# Side-chain replacements in a nanobody against a DUF4258 domain-containing protein

The surface that this nanobody covers on its target, a DUF4258 domain-containing protein, runs from the end of a helix through a short loop and along a β-strand, taking in parts of nearby strands and loops. It presents a mixture of nonpolar and charged side chains.

Target sequence: MRFNYGPHALENLVERRLDRAWIERTVIDPDSTELDPNHPQRVRAYRVVPERDGRVLRVVYVPENGGCRIVTAFLDRGRRSRT

Starting nanobody: EVQLVESGGGLVQPGGSLRLSCAASGFSFSDPLYIHWVRRAPGKGEELVARINLFFGKTYYADSVKGRFTISADISKNTAYLQMNSLRVEDTAVYYCARTPFGFIDKNSMDYFDHWGQGTLVTVSS

Modelled complex:
């Protein structure tokens, strides 16, 4: 399975000190997902990050042949573990 | 037209094994989808038994079946399977195959299923 990180996603990793492992597990095994109404090929995936005090990581990605393309990733201040 | 057709149910003794099949038509297992096995026992609601992410291959199992049941899929045959080993009387139920698009997962509530099969009956009886 291949995870292609776009330039914006790579910036997110550095600036927000995100581990690729957190992003990849969120894509593969999310706690919840939703569609992006403005970009229907994109999936918003959410998963708690115990390593960051249980904050929720949001990953936006596009499924594609042989894997997916990571568009953005960040800790979502508007979502809590109860959702 | 999307269809899911279950087969392989029947009568089996406790400790026995059975393999269920879910043949899909109207869509491809190469699409970004989940396939689930859900069961309905007499007097009980629906229980999610197993789930497979067809795209990434990740599986999930209910605690009641872990170590005994295995979900799998054969992309070339457009078919999902549930291998059920060490069967118990409490596994008696109608088993349904169900489908969920990638944007509709929520582990804190029952997943949205946009298509279901008609079910196949599994009876475990001593």
């Amino acid at each position: 399975m291949r995870f292609n990180y776009g330039p914006h996603a790579l910036e997110n990793l550095v600036e927000r000190r995100l581990d690729r492992a957190w992003i990849e597990r969120t894509v593969i095994d999310p706690d919840s997902t939703e569609l992006d109404p403005n970009h229907p090929q994109r999936v918003r995936a959410y998963r708690v990050v115990p390593e960051r005090d249980g904050r929720v990581l949001r990953v936006v990605y596009v499924p594609e042949n042989g894997g997916c393309r990571i568009v953005t990733a960040f800790l979502d201040r508007g979502r809590r573990s109860r959702t | 037209e999307v269809q899911l057709v279950e087969s392989g149910g029947g009568l089996v003794q406790p400790g026995g094994s059975l393999r269920l099949s879910c043949a899909a038509s109207g869509f491809s297992f190469s699409d970004p989808l989940y396939i689930h096995w859900v069961r309905r026992a007499p007097g009980k609601g629906e229980e999610l038994v197993a789930r497979i992410n067809l795209f990434f291959g990740k599986t999930y199992y209910a605690d009641s079946v872990k170590g005994r049941f295995t979900i799998s899929a054969d992309i070339s045959k457009n078919t999902a399977y549930l291998q059920m080993n060490s069967l118990r009387v409490e596994d008696t139920a109608v088993y349904y195959c169900a489908r969920t698009p990638f944007g509709f997962i929520d582990k804190n509530s029952m997943d949205y299923f946009d298509h279901w099969g008609q079910g196949t009956l599994v009876t475990v009886s001593s």

All structures and binding effects described here come from computation, not experiment. Residues are numbered sequentially along each chain rather than by an antibody scheme. Every replacement is in the nanobody, and each mutant is built from and compared with the best design so far, called the reference.

1. F102→I, in CDR3, increases predicted affinity. The phenylalanine rests against target V43. Isoleucine gives up that contact, but a backbone hydrogen bond forms with target T33, and the neighboring binder G103 pairs its main chain with that of target E34. The smaller, β-branched side chain may help the loop lie along the target strand. This mutant becomes the reference.

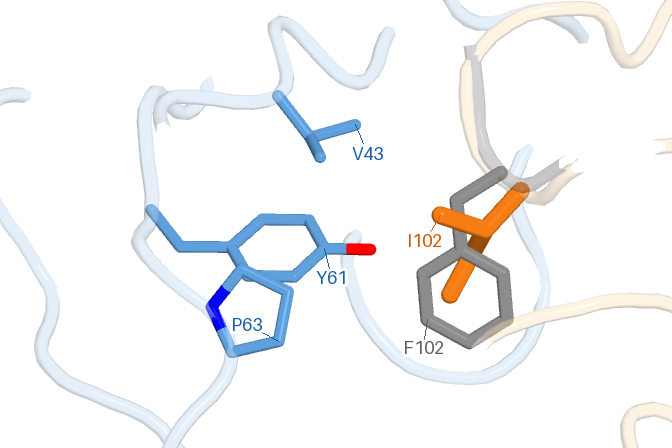
F102→I near target V43, Y61 and P63, with the old side chain in gray, the new one in orange and target residues in blue. The close-ups each come from a single predicted structure, whose polar contacts are dashed; the discussion ignores those that don't recur across predictions.

2. With F104→R and K107→R, both in CDR3, the nanobody is predicted to bind more tightly. Position 104 loses its contact with target L35 but keeps a backbone hydrogen bond to target T33. R107 retains the lysine's salt bridge and main-chain pairing with target D31, and adds a salt bridge to target D29 and hydrogen bonds to the backbone of target D29 and P30. Its broad guanidinium group can serve several partners at once, although it lies near the like charge of target R47. Neither replacement can be credited alone, and both are carried forward.

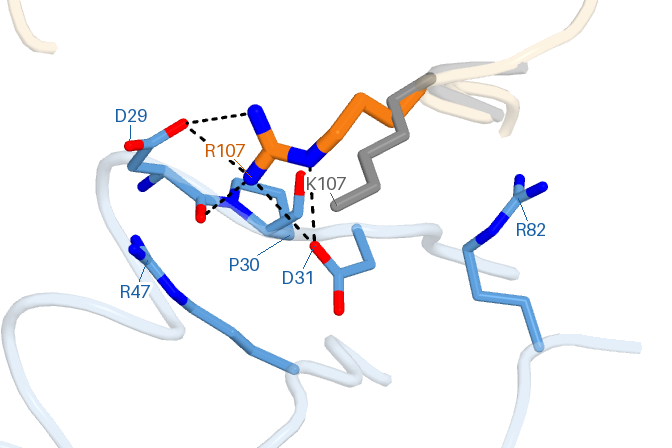
K107→R with target D29, P30, D31, R47 and R82.

3. F56→M, in CDR2, is expected to reduce affinity. The aromatic ring lies in a hydrophobic patch formed by target M1, V27, I28, Y61 and C68, whereas methionine reaches only target I28 and D29. A narrow, flexible chain probably covers this patch less well than a flat ring. The reference keeps F56.

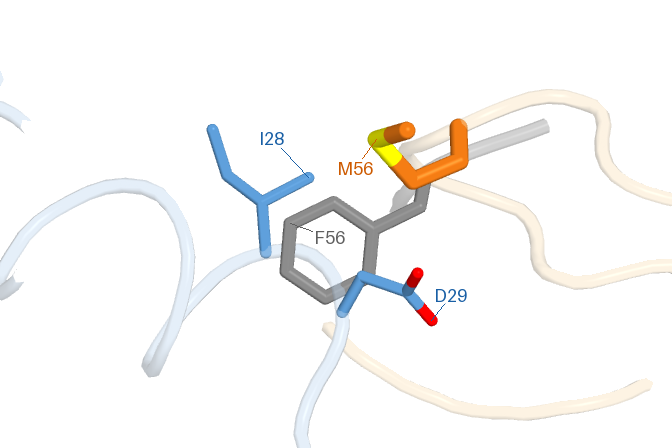
F56→M beside target I28 and D29, with the old binder superimposed on the new pose.

4. Combining F55→R in CDR2 with I102→P is predicted to destabilize the complex greatly. In the reference, F55 sits against target P63 and G67, and I102 makes its backbone hydrogen bond to target T33. The mutant cannot be placed reliably on the target, so its contacts are unknown. Arginine brings charge to a nonpolar contact, while proline removes an amide hydrogen and constrains the loop; either could be responsible. Neither is retained.

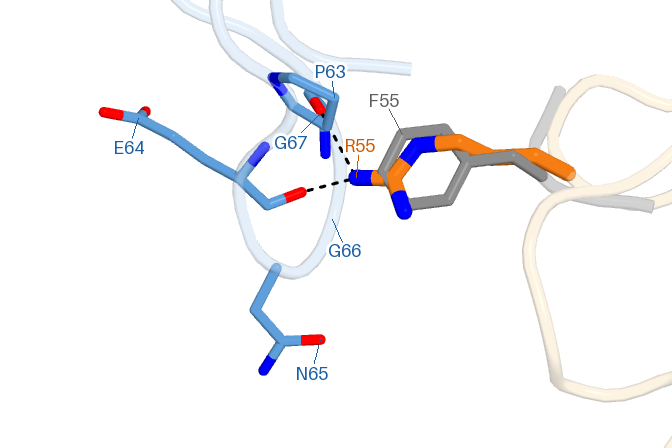
F55→R beside the target segment from P63 to G67.

5. Predicted affinity decreases sharply when P32→Y in CDR1 accompanies R104→V. Binder P32 has no consistent partner in the reference, and R104 makes a backbone hydrogen bond to target T33. No dependable model of the mutant complex emerges, so contacts cannot explain the loss or assign it to one replacement. The reference stands.

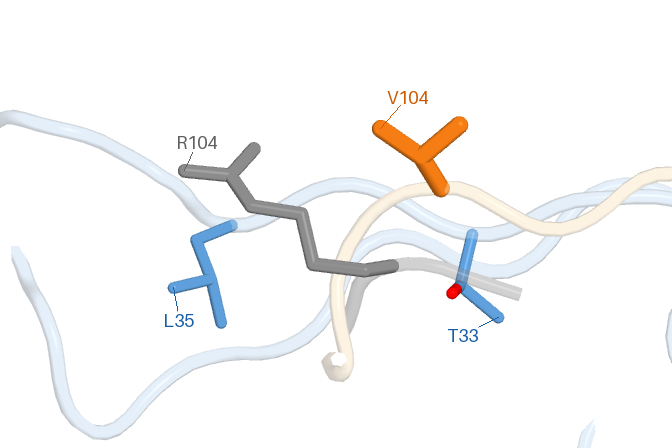
R104→V with target T33 and L35.

6. The CDR3 mutant D106→S is predicted to bind more weakly. Aspartate and serine both merely graze target D31 and S32, but binder G103 loses a backbone hydrogen bond to target T33. The effect may therefore be indirect, acting through the shape of the loop. D106 stays.

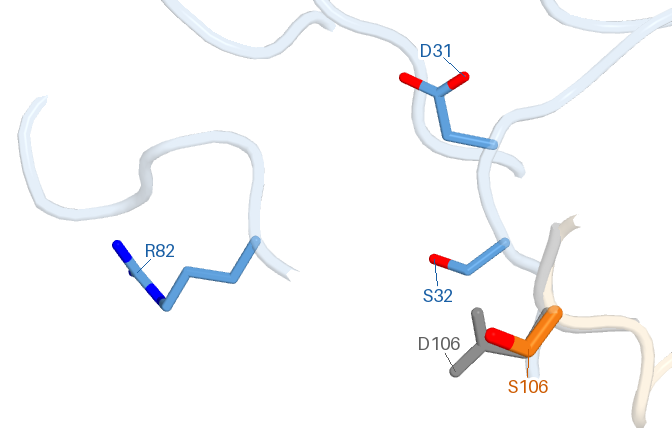
D106→S near target D31, S32 and R82.

7. Y34→L, in CDR1, is expected to enhance affinity. The tyrosine only brushes target P30, and leucine makes no lasting contact with the target. Binder I105, however, shifts its packing from target S32 to target P30. Removing the bulky ring may let CDR3 settle differently against the surface. L34 joins the reference.

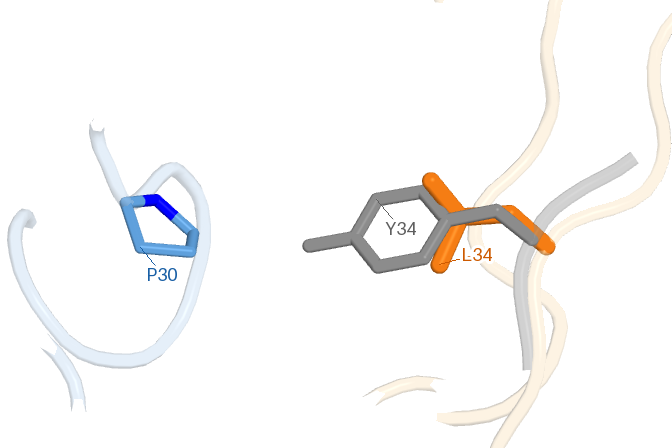
Y34→L near target P30.

8. Together, I102→L and D106→T cause a large decrease in predicted affinity. In the reference, I102 bonds through the backbone to target T33, and D106 lies at the fringe of target D31 and S32. The mutant's binding geometry is too uncertain for comparison, leaving the cause open. The pair is discarded.

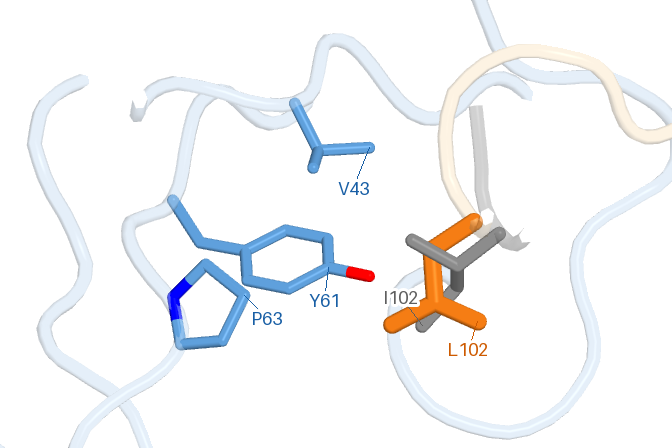
I102→L with target V43, Y61 and P63.

9. R107→I is predicted to destabilize the complex severely. Arginine engages target D29, P30 and D31 through salt bridges and hydrogen bonds, none of which an isoleucine side chain can supply, and the mutant has no well-defined placement. A branched hydrocarbon seems ill suited to this acidic stretch. R107 remains.

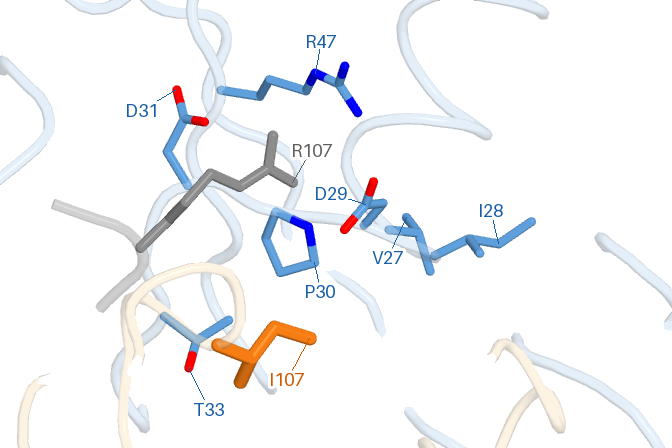
R107→I overlaid on the earlier design's pose, with target V27 to D31, T33 and R47.

10. With I105→G, in CDR3, the nanobody is predicted to bind far more weakly. Glycine preserves the backbone hydrogen bonds to target T33 but loses the isoleucine's packing against target P30 and T33, and binder I102 loses its own bond to that threonine. New links from binder G103 to target L35 and from binder D106 to target R82 do not compensate. Main-chain pairing apparently needs the support of a side chain here, so I105 is kept.

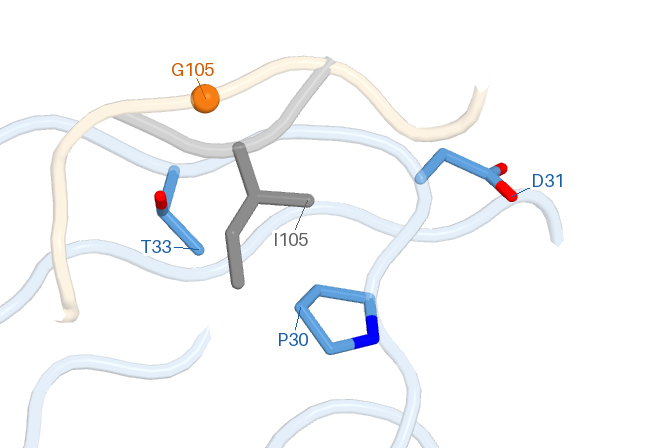
I105→G with target P30, D31 and T33.

11. R107→H leaves predicted affinity about the same. Histidine keeps the main-chain bond with target D31 but makes none of the arginine's salt bridges, which are thus apparently dispensable. Relief of repulsion from target R47 may offset their loss. Read alongside mutant 9, this suggests that polarity or the absence of β-branching matters more than charge. The reference is unchanged.

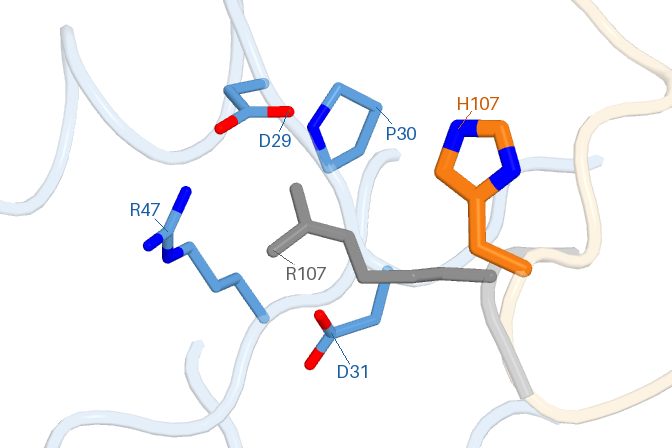
R107→H with target D29, P30, D31 and R47.

12. I105→M is predicted to bind about as tightly as the reference. Methionine still covers target P30 and trades packing against target T33 for target D31, with its backbone hydrogen bonds intact. One medium-sized hydrophobic side chain appears to substitute for another. The replacement is not adopted.

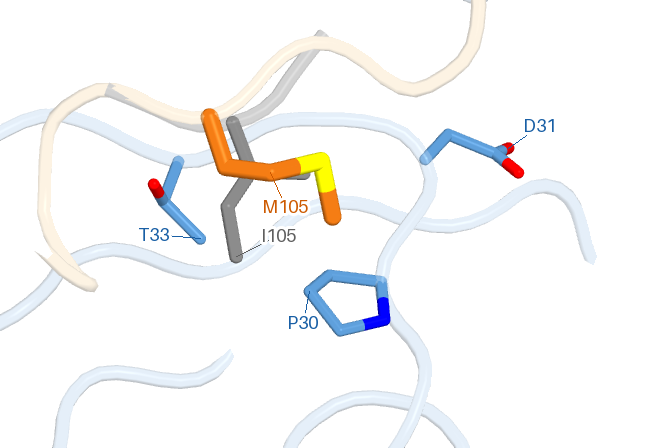
I105→M beside target P30, D31 and T33.

13. D106→G is expected to reduce affinity greatly. Contact with target D31 and S32 is marginal before and after, but other binder residues lose partners: F56 leaves target C68, G103 loses its bond to target T33, and I105 slips from target P30 to S32. Glycine's conformational freedom may loosen CDR3 and disturb the wider interface. D106 is retained.

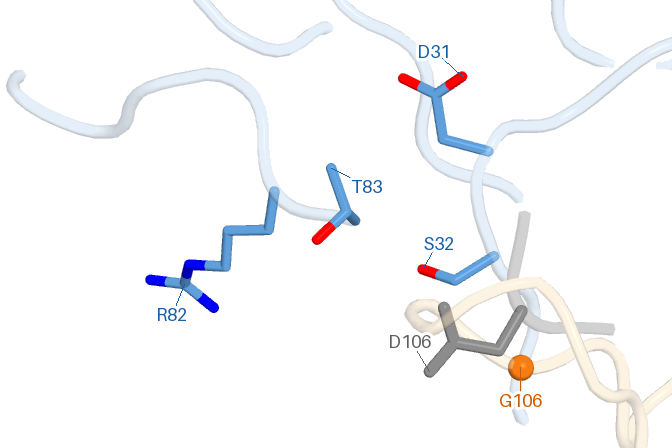
D106→G near target D31, S32, R82 and T83.

14. I105→F is predicted to stabilize the complex. The ring spans target P30, D31 and T33, a surface that isoleucine and methionine each cover only in part, and its backbone bonds persist. Binder G103 also exchanges its bond to target T33 for main-chain pairing with target L35. That pairing appears with glycine and methionine at 105 as well, so broader packing is the likelier source of the gain. This mutant becomes the reference.

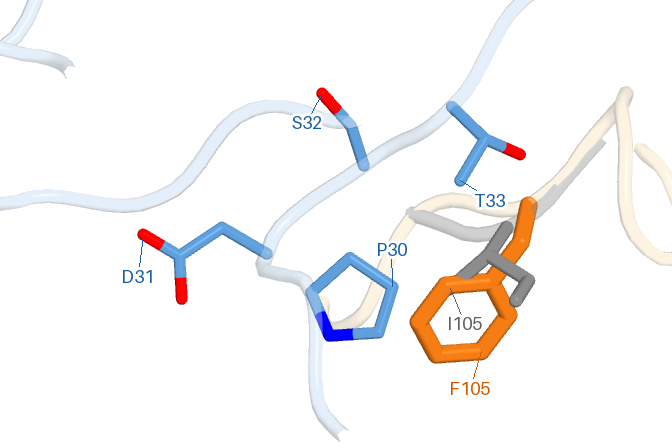
I105→F with target P30, D31, S32 and T33.

15. Predicted affinity is essentially unchanged by D106→R. In the current reference, aspartate forms a salt bridge with target R82; arginine instead lies against target S32 and hydrogen-bonds to the backbone of target T33. The new contacts plausibly balance the old one despite the charge reversal. The reference keeps aspartate.

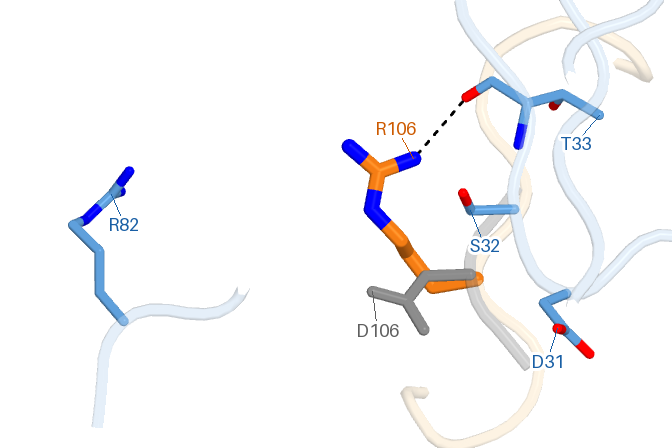
D106→R with target D31, S32, T33 and R82.

16. The double mutant I102→P, R107→W is predicted to bind much more weakly. It alters both a residue bonded to target T33 and the one that engages target D29 to D31, and it yields no trustworthy structure of the complex. Proline at 102 also occurs in mutant 4, which makes it suspect, but the bulky tryptophan could equally contribute. Both replacements are dropped.

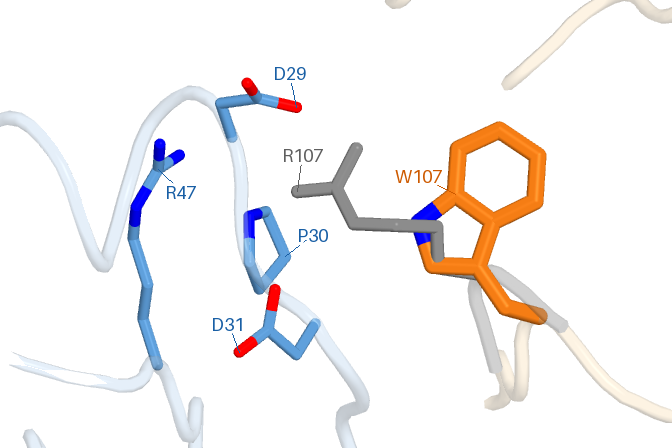
R107→W with target D29, P30, D31 and R47.

17. Pairing F55→L with F105→L decreases predicted affinity steeply. L55 holds target P63 but no longer reaches target G67, while L105 keeps target P30 and T33 but loses target D31. Binder G103 also loses its pairing with target L35. Each leucine covers less than the ring it replaces, which may explain the result, although their shares cannot be separated. Both phenylalanines stay.

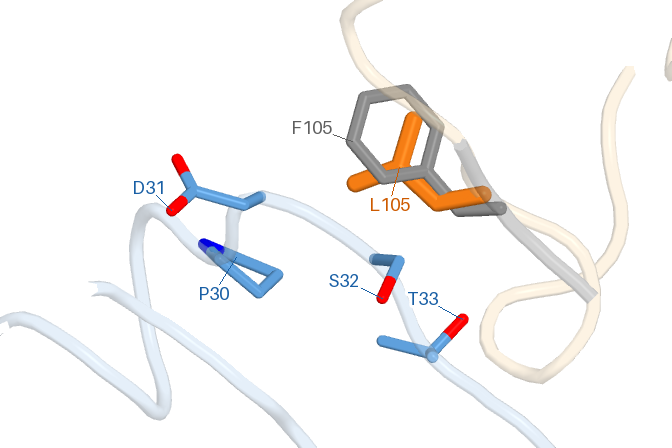
F105→L beside target P30, D31, S32 and T33.

The best design overall is mutant 14, which carries Y34→L, F102→I, F104→R, I105→F and K107→R. It is predicted to bind far more tightly than the starting nanobody, and its interface is modelled with confidence.

Final nanobody: EVQLVESGGGLVQPGGSLRLSCAASGFSFSDPLLIHWVRRAPGKGEELVARINLFFGKTYYADSVKGRFTISADISKNTAYLQMNSLRVEDTAVYYCARTPIGRFDRNSMDYFDHWGQGTLVTVSS

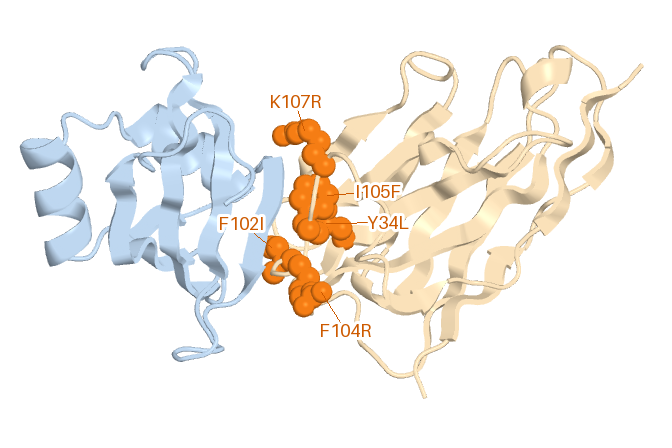
The whole final complex, with the target in pale blue, the binder in pale orange and side chains that differ from the start as orange spheres.

The predictions favor a binder that combines backbone pairing with aromatic packing. CDR3 residues 102 to 107 run along the target strand from D31 to L35. Within this stretch, isoleucine is preferred to phenylalanine at 102, and 105 needs a substantial hydrophobic side chain, best of all phenylalanine, over target P30, D31 and T33. Position 107 favors a polar residue such as arginine or histidine beside target D29 and D31, while 106 accepts aspartate or arginine. In CDR2, F56 covers the hydrophobic patch around target V27, I28 and Y61, flanked by F55 on target P63 and G67 and by K58 on target I28 and D29. Leucine is preferred to tyrosine at binder position 34.

The predictions disfavor glycine at 105 or 106, serine at 106, isoleucine at 107 and methionine at 56. Proline at 102 and loss of the ring at 55 also warrant caution, although the evidence against them comes only from double mutants.